The target is a putative WD40-like family transcription factor from Rosa chinensis.

Target sequence: MKGLLSNSSSLTDGSKFITVSSDKKGLIFDGKTAEKIGELSSKDSHKGSIYALSWSPDGKQILTVSADKSAKVWDICEDGNGKVN

Starting binder sequence: SDEEIDEDVGEVMEKAMELAEKNFGVGPIDEEKMEKMLEEQLDKYDPEDAKKVKAKIKKSPSYKKFKKAQMEKGNLPILLMYFQAMILLLLNQ

Folding the sequences together gives this model.
């Protein structure tokens, strides 16, 4: 199993975490309830697997890197979804 | 191959660092902290696999260049992402 292709990253205060998988989808969850609160937008999304990601220190952005040779910053919107900056 | 992975990760992490400078902030990271982070990331894996991947990372040209850059103007999330990418790809090739 390729467990590292389904990576996750938690915000430092534990309030949120994000998961990514080899299908290029990113899901954002509440850290306490584990309920989905948003997702990374498919608009302008990566064309390949995401193999590393990290939250910005302030929790407002996520940085991702992908097999498609690109890196992206995602803004976490008020509705809980991430949009490419 | 190890060389293809090294080139690909090196290239994409340079792009990621440019974005981090604009959005996250930067500061120098000492070499001892970089080594501790690599060891911490490798502790998650089988010791024999970790030993082989560590050796591959430490001899890779992209790591030598990346380490120098991080020691002068680095970002802890970027350093973490670099190790995650290298470990993932070297283990799963």
């Amino acid at each position: 199993m390729k467990g590292l292709l389904s990576n996750s990253s938690s915000l430092t205060d534990g309030s949120k975490f994000i998961t990514v998988s080899s299908d290029k989808k990113g899901l954002i969850f509440d850290g306490k309830t584990a309920e989905k609160i948003g997702e990374l937008s498919s608009k302008d999304s990566h064309k390949g697997s995401i193999y590393a990601l990290s939250w910005s220190p302030d929790g407002k952005q996520i940085l991702t890197v992908s097999a498609d040779k690109s890196a992206k910053v995602w803004d976490i919107c008020e509705d809980g979804n991430g949009k490419v900056n | 191959s190890d060389e293809e992975i090294d080139e690909d990760v090196g290239e994409v992490m340079e792009k990621a660092m440019e974005l981090a400078e604009k959005n996250f902030g930067v500061g120098p990271i000492d070499e001892e902290k970089m080594e501790k982070m690599l060891e911490e990331q490798l502790d998650k894996y089988d010791p024999e696999d970790a030993k082989k991947v560590k050796a591959k990372i430490k001899k890779s040209p992209s790591y030598k260049k990346f380490k120098k850059a991080q020691m002068e103007k680095g970002n802890l999330p970027i350093l973490l992402m670099y190790f995650q990418a290298m470990i993932l790809l070297l283990l799963n090739q």

All structures and binding effects described here are computed, not measured.

## Variant 1

A16E and F24M alter the binder's first helix, where A16 touches target L63 and F24 lies against target S56, P57, Q61 and L63. As far as binding the target goes, the pair is predicted to be strongly detrimental. No reliable complex emerges. A charge beside leucine and the loss of an aromatic ring are both plausible causes.

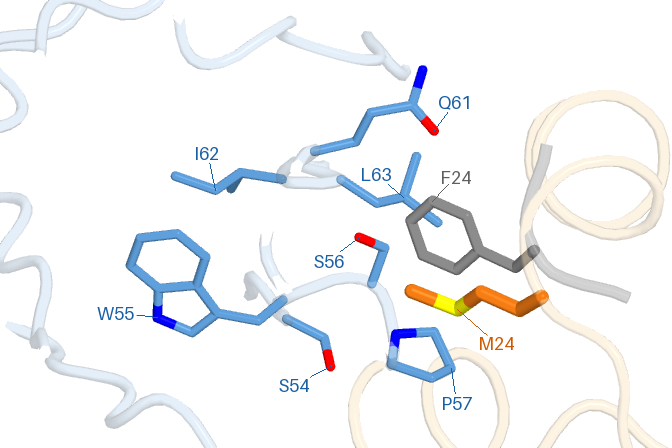
F24M overlaid on the earlier pose near target S56, P57, Q61 and L63, with the old side chain gray, the new one orange and target residues blue. Only one of the repeated predictions is pictured each time, with dashes for its possible hydrogen bonds; the description keeps to bonds found in a majority of the models.

## Variant 2

N75S changes a loop residue with no stable target contact. M81I changes a fifth-helix residue that rests on target A52, L53, S54, L63, T64 and V65. In terms of predicted binding, this is an improvement over the running best, and both swaps are kept. I81 retains that patch except for T64. Binder P77 gains target P57, while binder M13 loses target V65. The less flexible isoleucine may suit this largely nonpolar surface, though its effect cannot be separated from that of N75S.

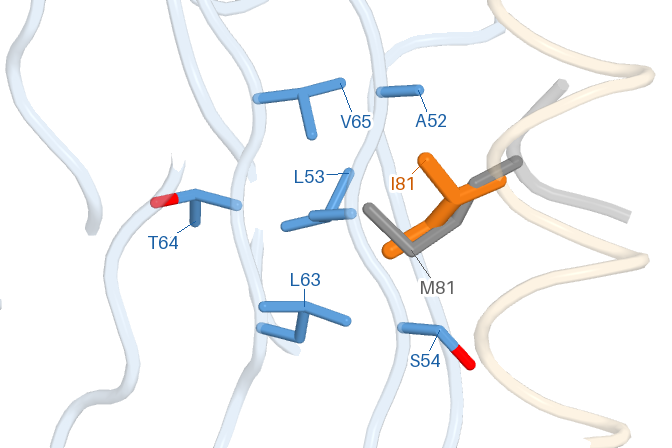
M81I beside target A52, L53, S54, L63, T64 and V65.

## Variant 3

The swaps are D8E, F66M and I78V. D8 forms a salt bridge with target K69, I78 touches target L63, and F66 makes no lasting contact. In terms of binding the target, the set is expected to make the binder superior to the running best, and it is carried forward. E8 gives up the salt bridge and grazes target Y51 and A67, while V78 only brushes L63. Binder F24 gains target V73, and the backbone of binder P77 hydrogen-bonds to target S54. Slightly different seating may explain the gain.

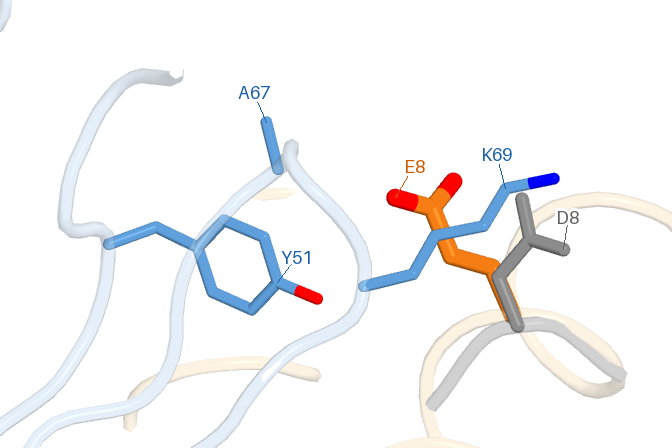
D8E with target Y51, A67 and K69.

## Variant 4

A16I, F24L and I81H replace residues that all touch target L63, with I81 also covering target A52 to S54 and V65. As far as binding goes, the combination is predicted to be highly detrimental. Its placement on the target is uncertain. Crowding at position 16, loss of the phenyl ring or a polar histidine on a nonpolar patch could each be responsible.

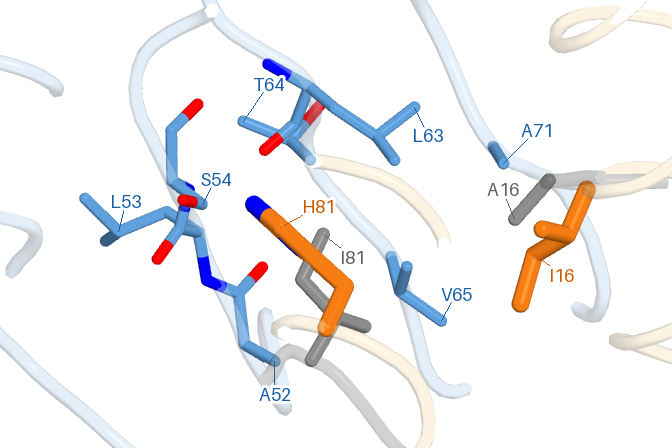
I81H and A16I near target A52, L63, V65 and A71.

## Variant 5

This variant combines K15W, I81Y and Q84M. K15 and Q84 hydrogen-bond to the backbone of target K69 and L53, respectively, and I81 covers the patch around target V65. In terms of modelled binding, it is a large step backward from the running best. No dependable pose is found. Methionine cannot reproduce glutamine's hydrogen bonding, and the added rings may be too bulky.

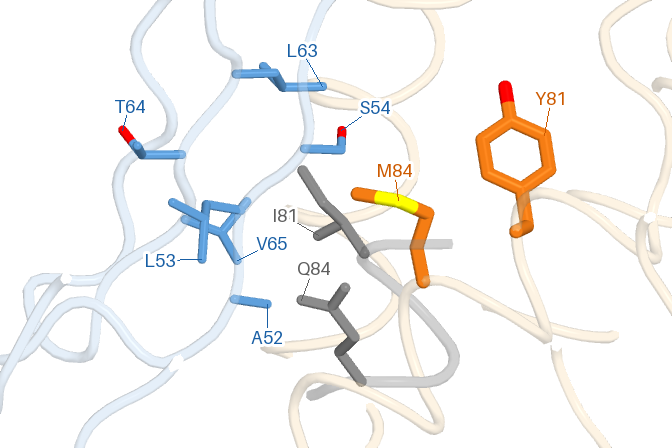
I81Y and Q84M overlaid on the earlier pose near target A52, L53, L63 and V65.

## Variant 6

Q84N, L88F and N92Y run along the fifth helix. Q84 touches target A52 and bonds to the target L53 backbone, L88 meets target Y51, and N92 has no steady partner. The swaps are predicted to leave the binder on par with the running best, and are not kept. N84 and F88 lose their contacts, the shorter asparagine probably for lack of reach. Y92 finds target M1, which may compensate.

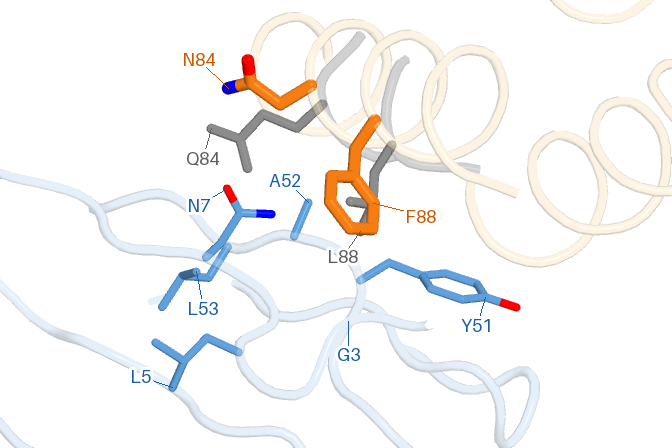
L88F and Q84N near target L5, N7, Y51, A52 and L53.

## Variant 7

E8F replaces a light contact with target Y51 and A67, and N92V changes an unengaged residue. As far as binding goes, the pair is computed to be strongly detrimental. F8 lies against target Y51, A67 and K69, V92 stays unengaged, and binder P77 loses its hydrogen bond to target S54. The ring may shift the binder, and it removes a negative charge near a lysine.

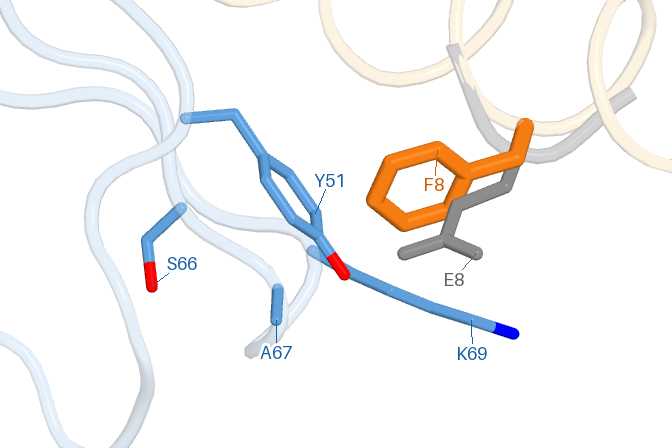
E8F with target Y51, S66, A67 and K69.

## Variant 8

The swaps are E8R, A16L and V78I. E8 skims target Y51 and A67, while A16 and V78 adjoin target L63. In terms of predicted binding, this is a major step backward from the running best. R8 hydrogen-bonds to Y51, L16 reaches target L63, V65 and A71, and I78 remains marginal. However, binder V12 loses target S70, and binder L19 loses target L63 and K72. The larger L16 may wedge the first helix away.

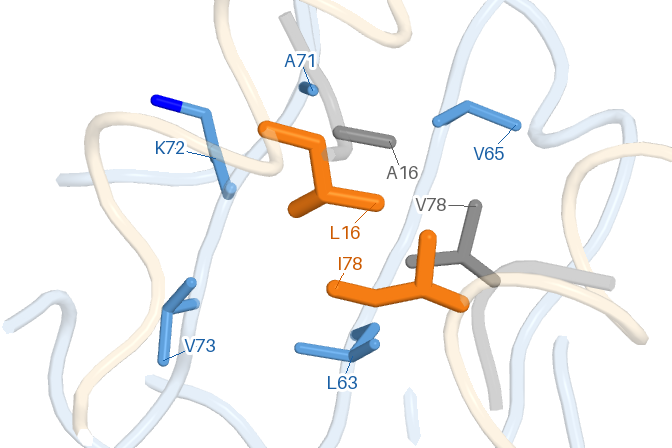
A16L and V78I near target L63, V65, A71, K72 and V73.

## Variant 9

E8M and A85I change residues beside target Y51, and F24N replaces the ring spanning target S56, P57, Q61, L63 and V73. In terms of binding, the set is expected to make the binder far inferior to the running best. The complex is not modelled with confidence. Asparagine probably covers the ring's site poorly, and isoleucine may crowd Y51.

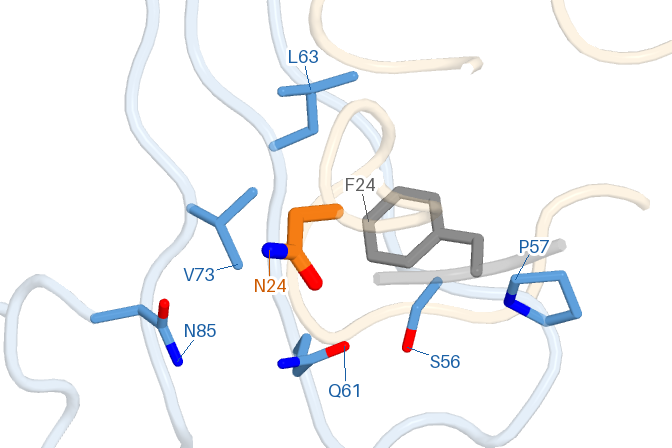
F24N overlaid on the earlier pose near target S56, P57, Q61, L63 and V73.

## Variant 10

K15R, F24M and P77K come together. K15 bonds to the target K69 backbone, F24 fills its site by target P57 and L63, and P77 contacts target S54 and P57. As far as binding goes, they are predicted to be severely detrimental. R15 trades its hydrogen bond for contact with target A71, and M24 keeps only target S56. K77 touches S54, P57 and target W55, bonding to the W55 backbone. Binder M13 regains target V65, but binder Q84 loses its bond to target L53. The new contacts apparently cannot offset the losses.

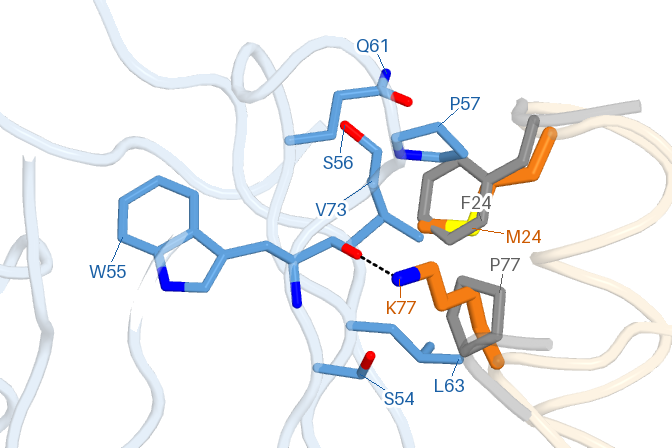
F24M and P77K near target S54, W55, S56, P57 and L63.

## Variant 11

K15Y removes the lysine bonded to target K69, while F24N and I81T replace hydrophobic residues flanking target L63. In terms of computed binding, the result falls far behind the running best. No trustworthy pose results. Smaller, polar side chains at both positions probably leave the nonpolar surface poorly covered.

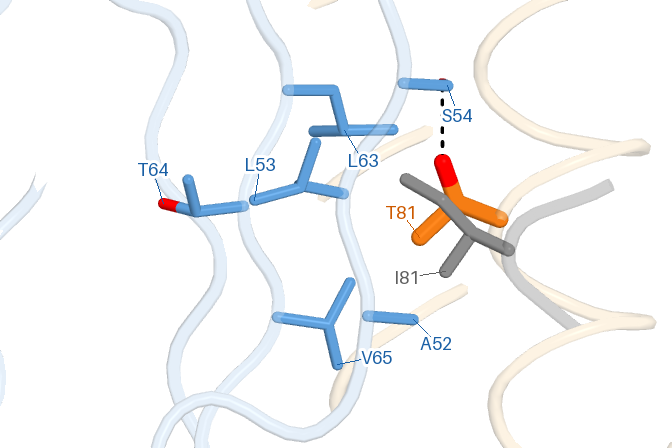
I81T beside target A52, L53, S54, L63 and V65.

## Variant 12

The swaps are N23H, F24G and N92W. N23 hydrogen-bonds to target Q61 and touches target V73, F24 occupies the adjoining site, and N92 is unengaged. They are predicted to make the binder far inferior to the running best at binding the target. H23 preserves the contacts of N23, and W92 grazes target L5, but G24 holds nothing. Binder L19 loses target L63, and binder P77 its bond to target S54. The emptied phenylalanine site is the likeliest cause.

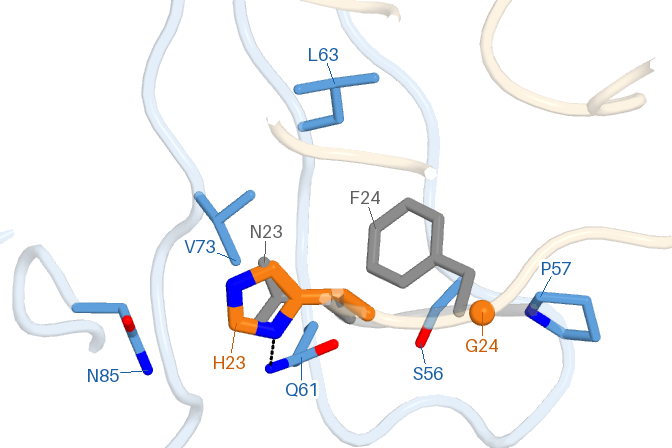
N23H and F24G near target P57, Q61, L63 and V73.

## Variant 13

This variant carries V12T, F24Y and V78L. V12 sits against target V65, K69 and S70, F24 against target P57, L63 and their neighbors, and V78 lightly against L63. As far as binding goes, these modest changes are predicted to be strongly detrimental. The pose becomes uncertain. The added hydroxyls may be buried without partners, or leucine may not fit.

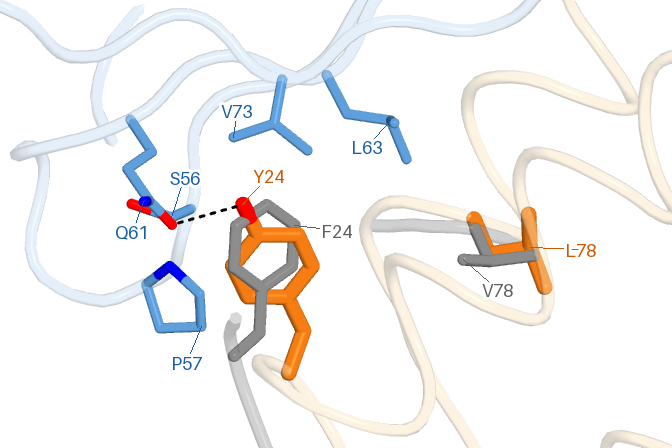
F24Y and V78L near target S56, P57, Q61, L63 and V73.

## Variant 14

V12K replaces the valine against target V65, K69 and S70, and A85V enlarges the alanine against target Y51. In terms of predicted binding, this is a large step backward from the running best. No convincing complex forms in the model. Lysine may be repelled by K69, and valine may lack room beside Y51.

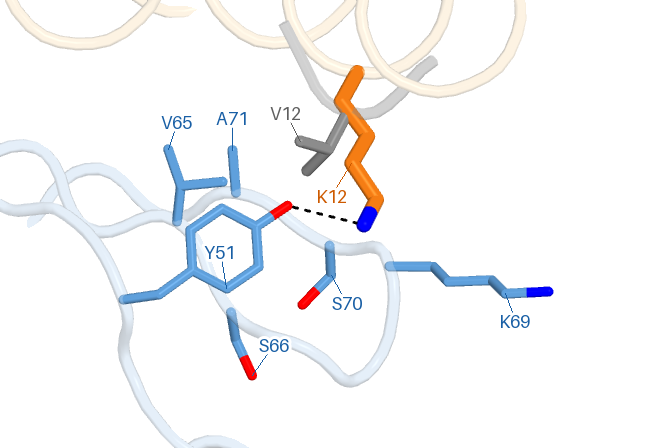
V12K near target V65, K69 and S70.

## Variant 15

N23Y replaces the asparagine contacting target Q61 and V73, while M37E and K52E change binder residues with no steady target contact. In terms of binding, the set is expected to make the binder superior to the running best, and all three swaps are kept. Y23 gives up Q61, lies against V73 and target N85, and hydrogen-bonds to N85. Binder A16 loses target L63, and binder P77 its bond to target S54. Tyrosine's reach may help, although the two glutamates, still unengaged, could contribute through overall charge.

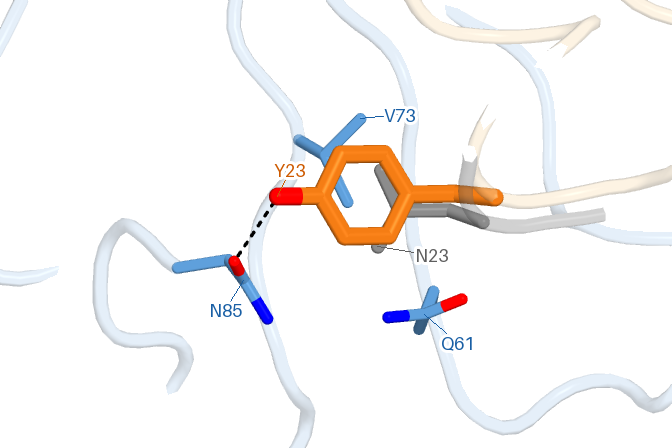
N23Y with target Q61, V73 and N85.

## Variant 16

M13A shortens a residue that brushes target V65, and E18K and L38M alter unengaged positions. As far as binding goes, the set is predicted to be detrimental. None of the new residues holds a contact, although binder A16 regains target L63 and binder F24 adds target W55 and I62. The contacts do not readily explain the decline.

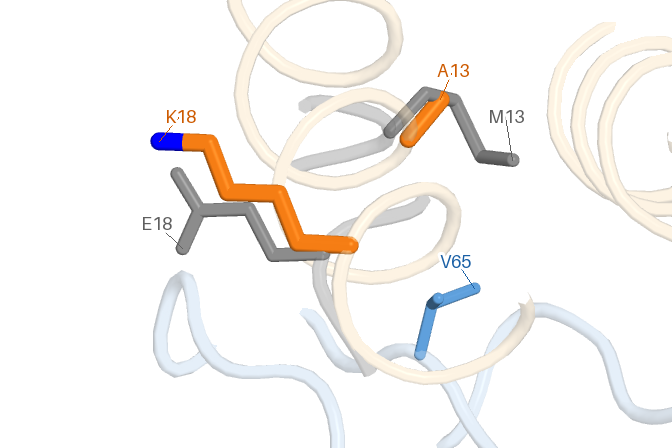
M13A and E18K with target V65.

## Variant 17

The swaps are E14Q, P77L and L88F. E14 is unengaged, P77 skims target S54, W55 and P57, and L88 touches target L5 and Y51. In terms of modelled binding, the variant falls well behind the running best. Q14 stays unengaged, L77 meets target S56, and F88 keeps only Y51. Binder F24 loses P57, and binder E8 loses Y51, to which it hydrogen-bonds in the running best. Since L88F also appears in the neutral variant 6, suspicion falls more on replacing the rigid proline.

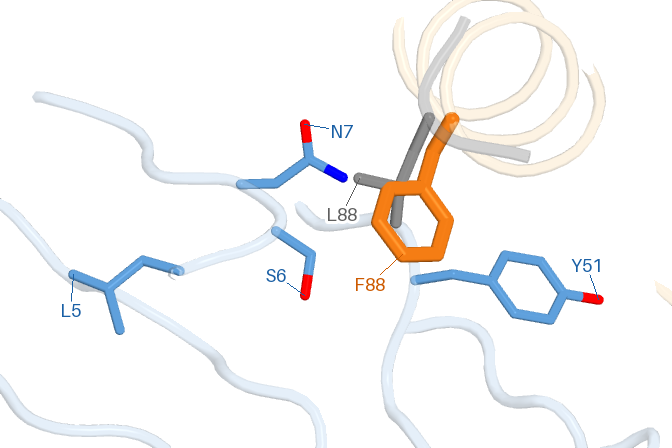
L88F near target L5, S6, N7 and Y51.

## Variant 18

S1G changes the unengaged N-terminus, while F24M and I81V alter the residues covering target P57, L63 and V65. The swaps are predicted to make the binder far inferior to the running best in binding. No reliable pose is obtained. Both interface replacements remain hydrophobic, suggesting that size and shape also matter.

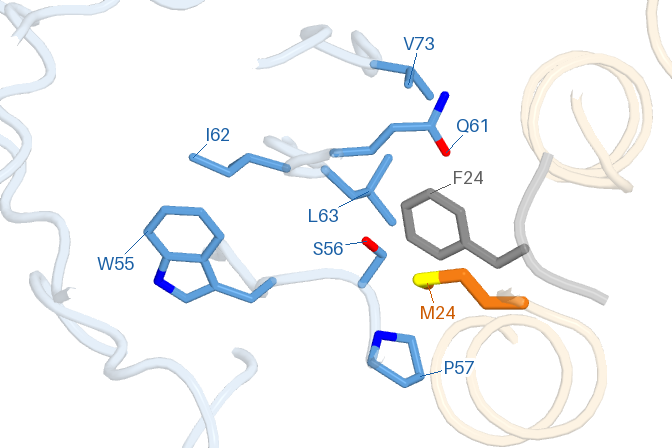
F24M near target S56, P57, Q61 and L63.

## Overall design

Variant 15 is the overall best, carrying D8E, N23Y, M37E, K52E, F66M, N75S, I78V and M81I. Its interface is modelled confidently, and its predicted binding is far better than that of the starting design.

Final binder sequence: SDEEIDEEVGEVMEKAMELAEKYFGVGPIDEEKMEKELEEQLDKYDPEDAKEVKAKIKKSPSYKKMKKAQMEKGSLPVLLIYFQAMILLLLNQ

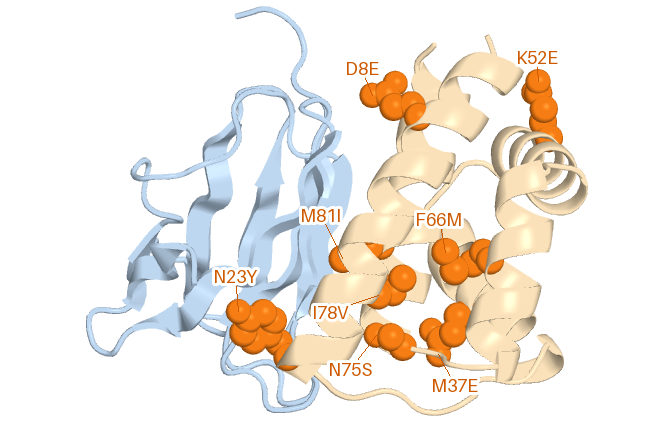
The final complex, with the target pale blue, the binder pale orange and side chains that differ from the start as orange spheres.

No swap is tested alone, so preferences at individual positions are inferences. The predictions favor a hydrophobic core laid across the target's strands by the binder's first and fifth helices. Binder F24 covers target S56, P57, Q61 and L63, and every variant replacing it fares far worse. Binder I81 covers target A52 to S54, L63 and V65. Methionine is tolerated there, whereas variants with histidine, tyrosine, threonine or valine fare badly. Binder V12 against target V65, L19 against target L63 and A71 to V73, and L88 and L89 against target Y51 extend this core.

Around it, the predictions favor side chains that reach hydrogen-bond partners: binder E8 to target Y51, K15 to the target K69 backbone, and Y23 to target N85. Binder Q84 bonds to the target L53 backbone but appears less essential. The predictions disfavor enlarging binder A16 or A85, placing polar groups in the core, replacing binder P77, and adding bulk that gains local contacts at the expense of neighboring ones.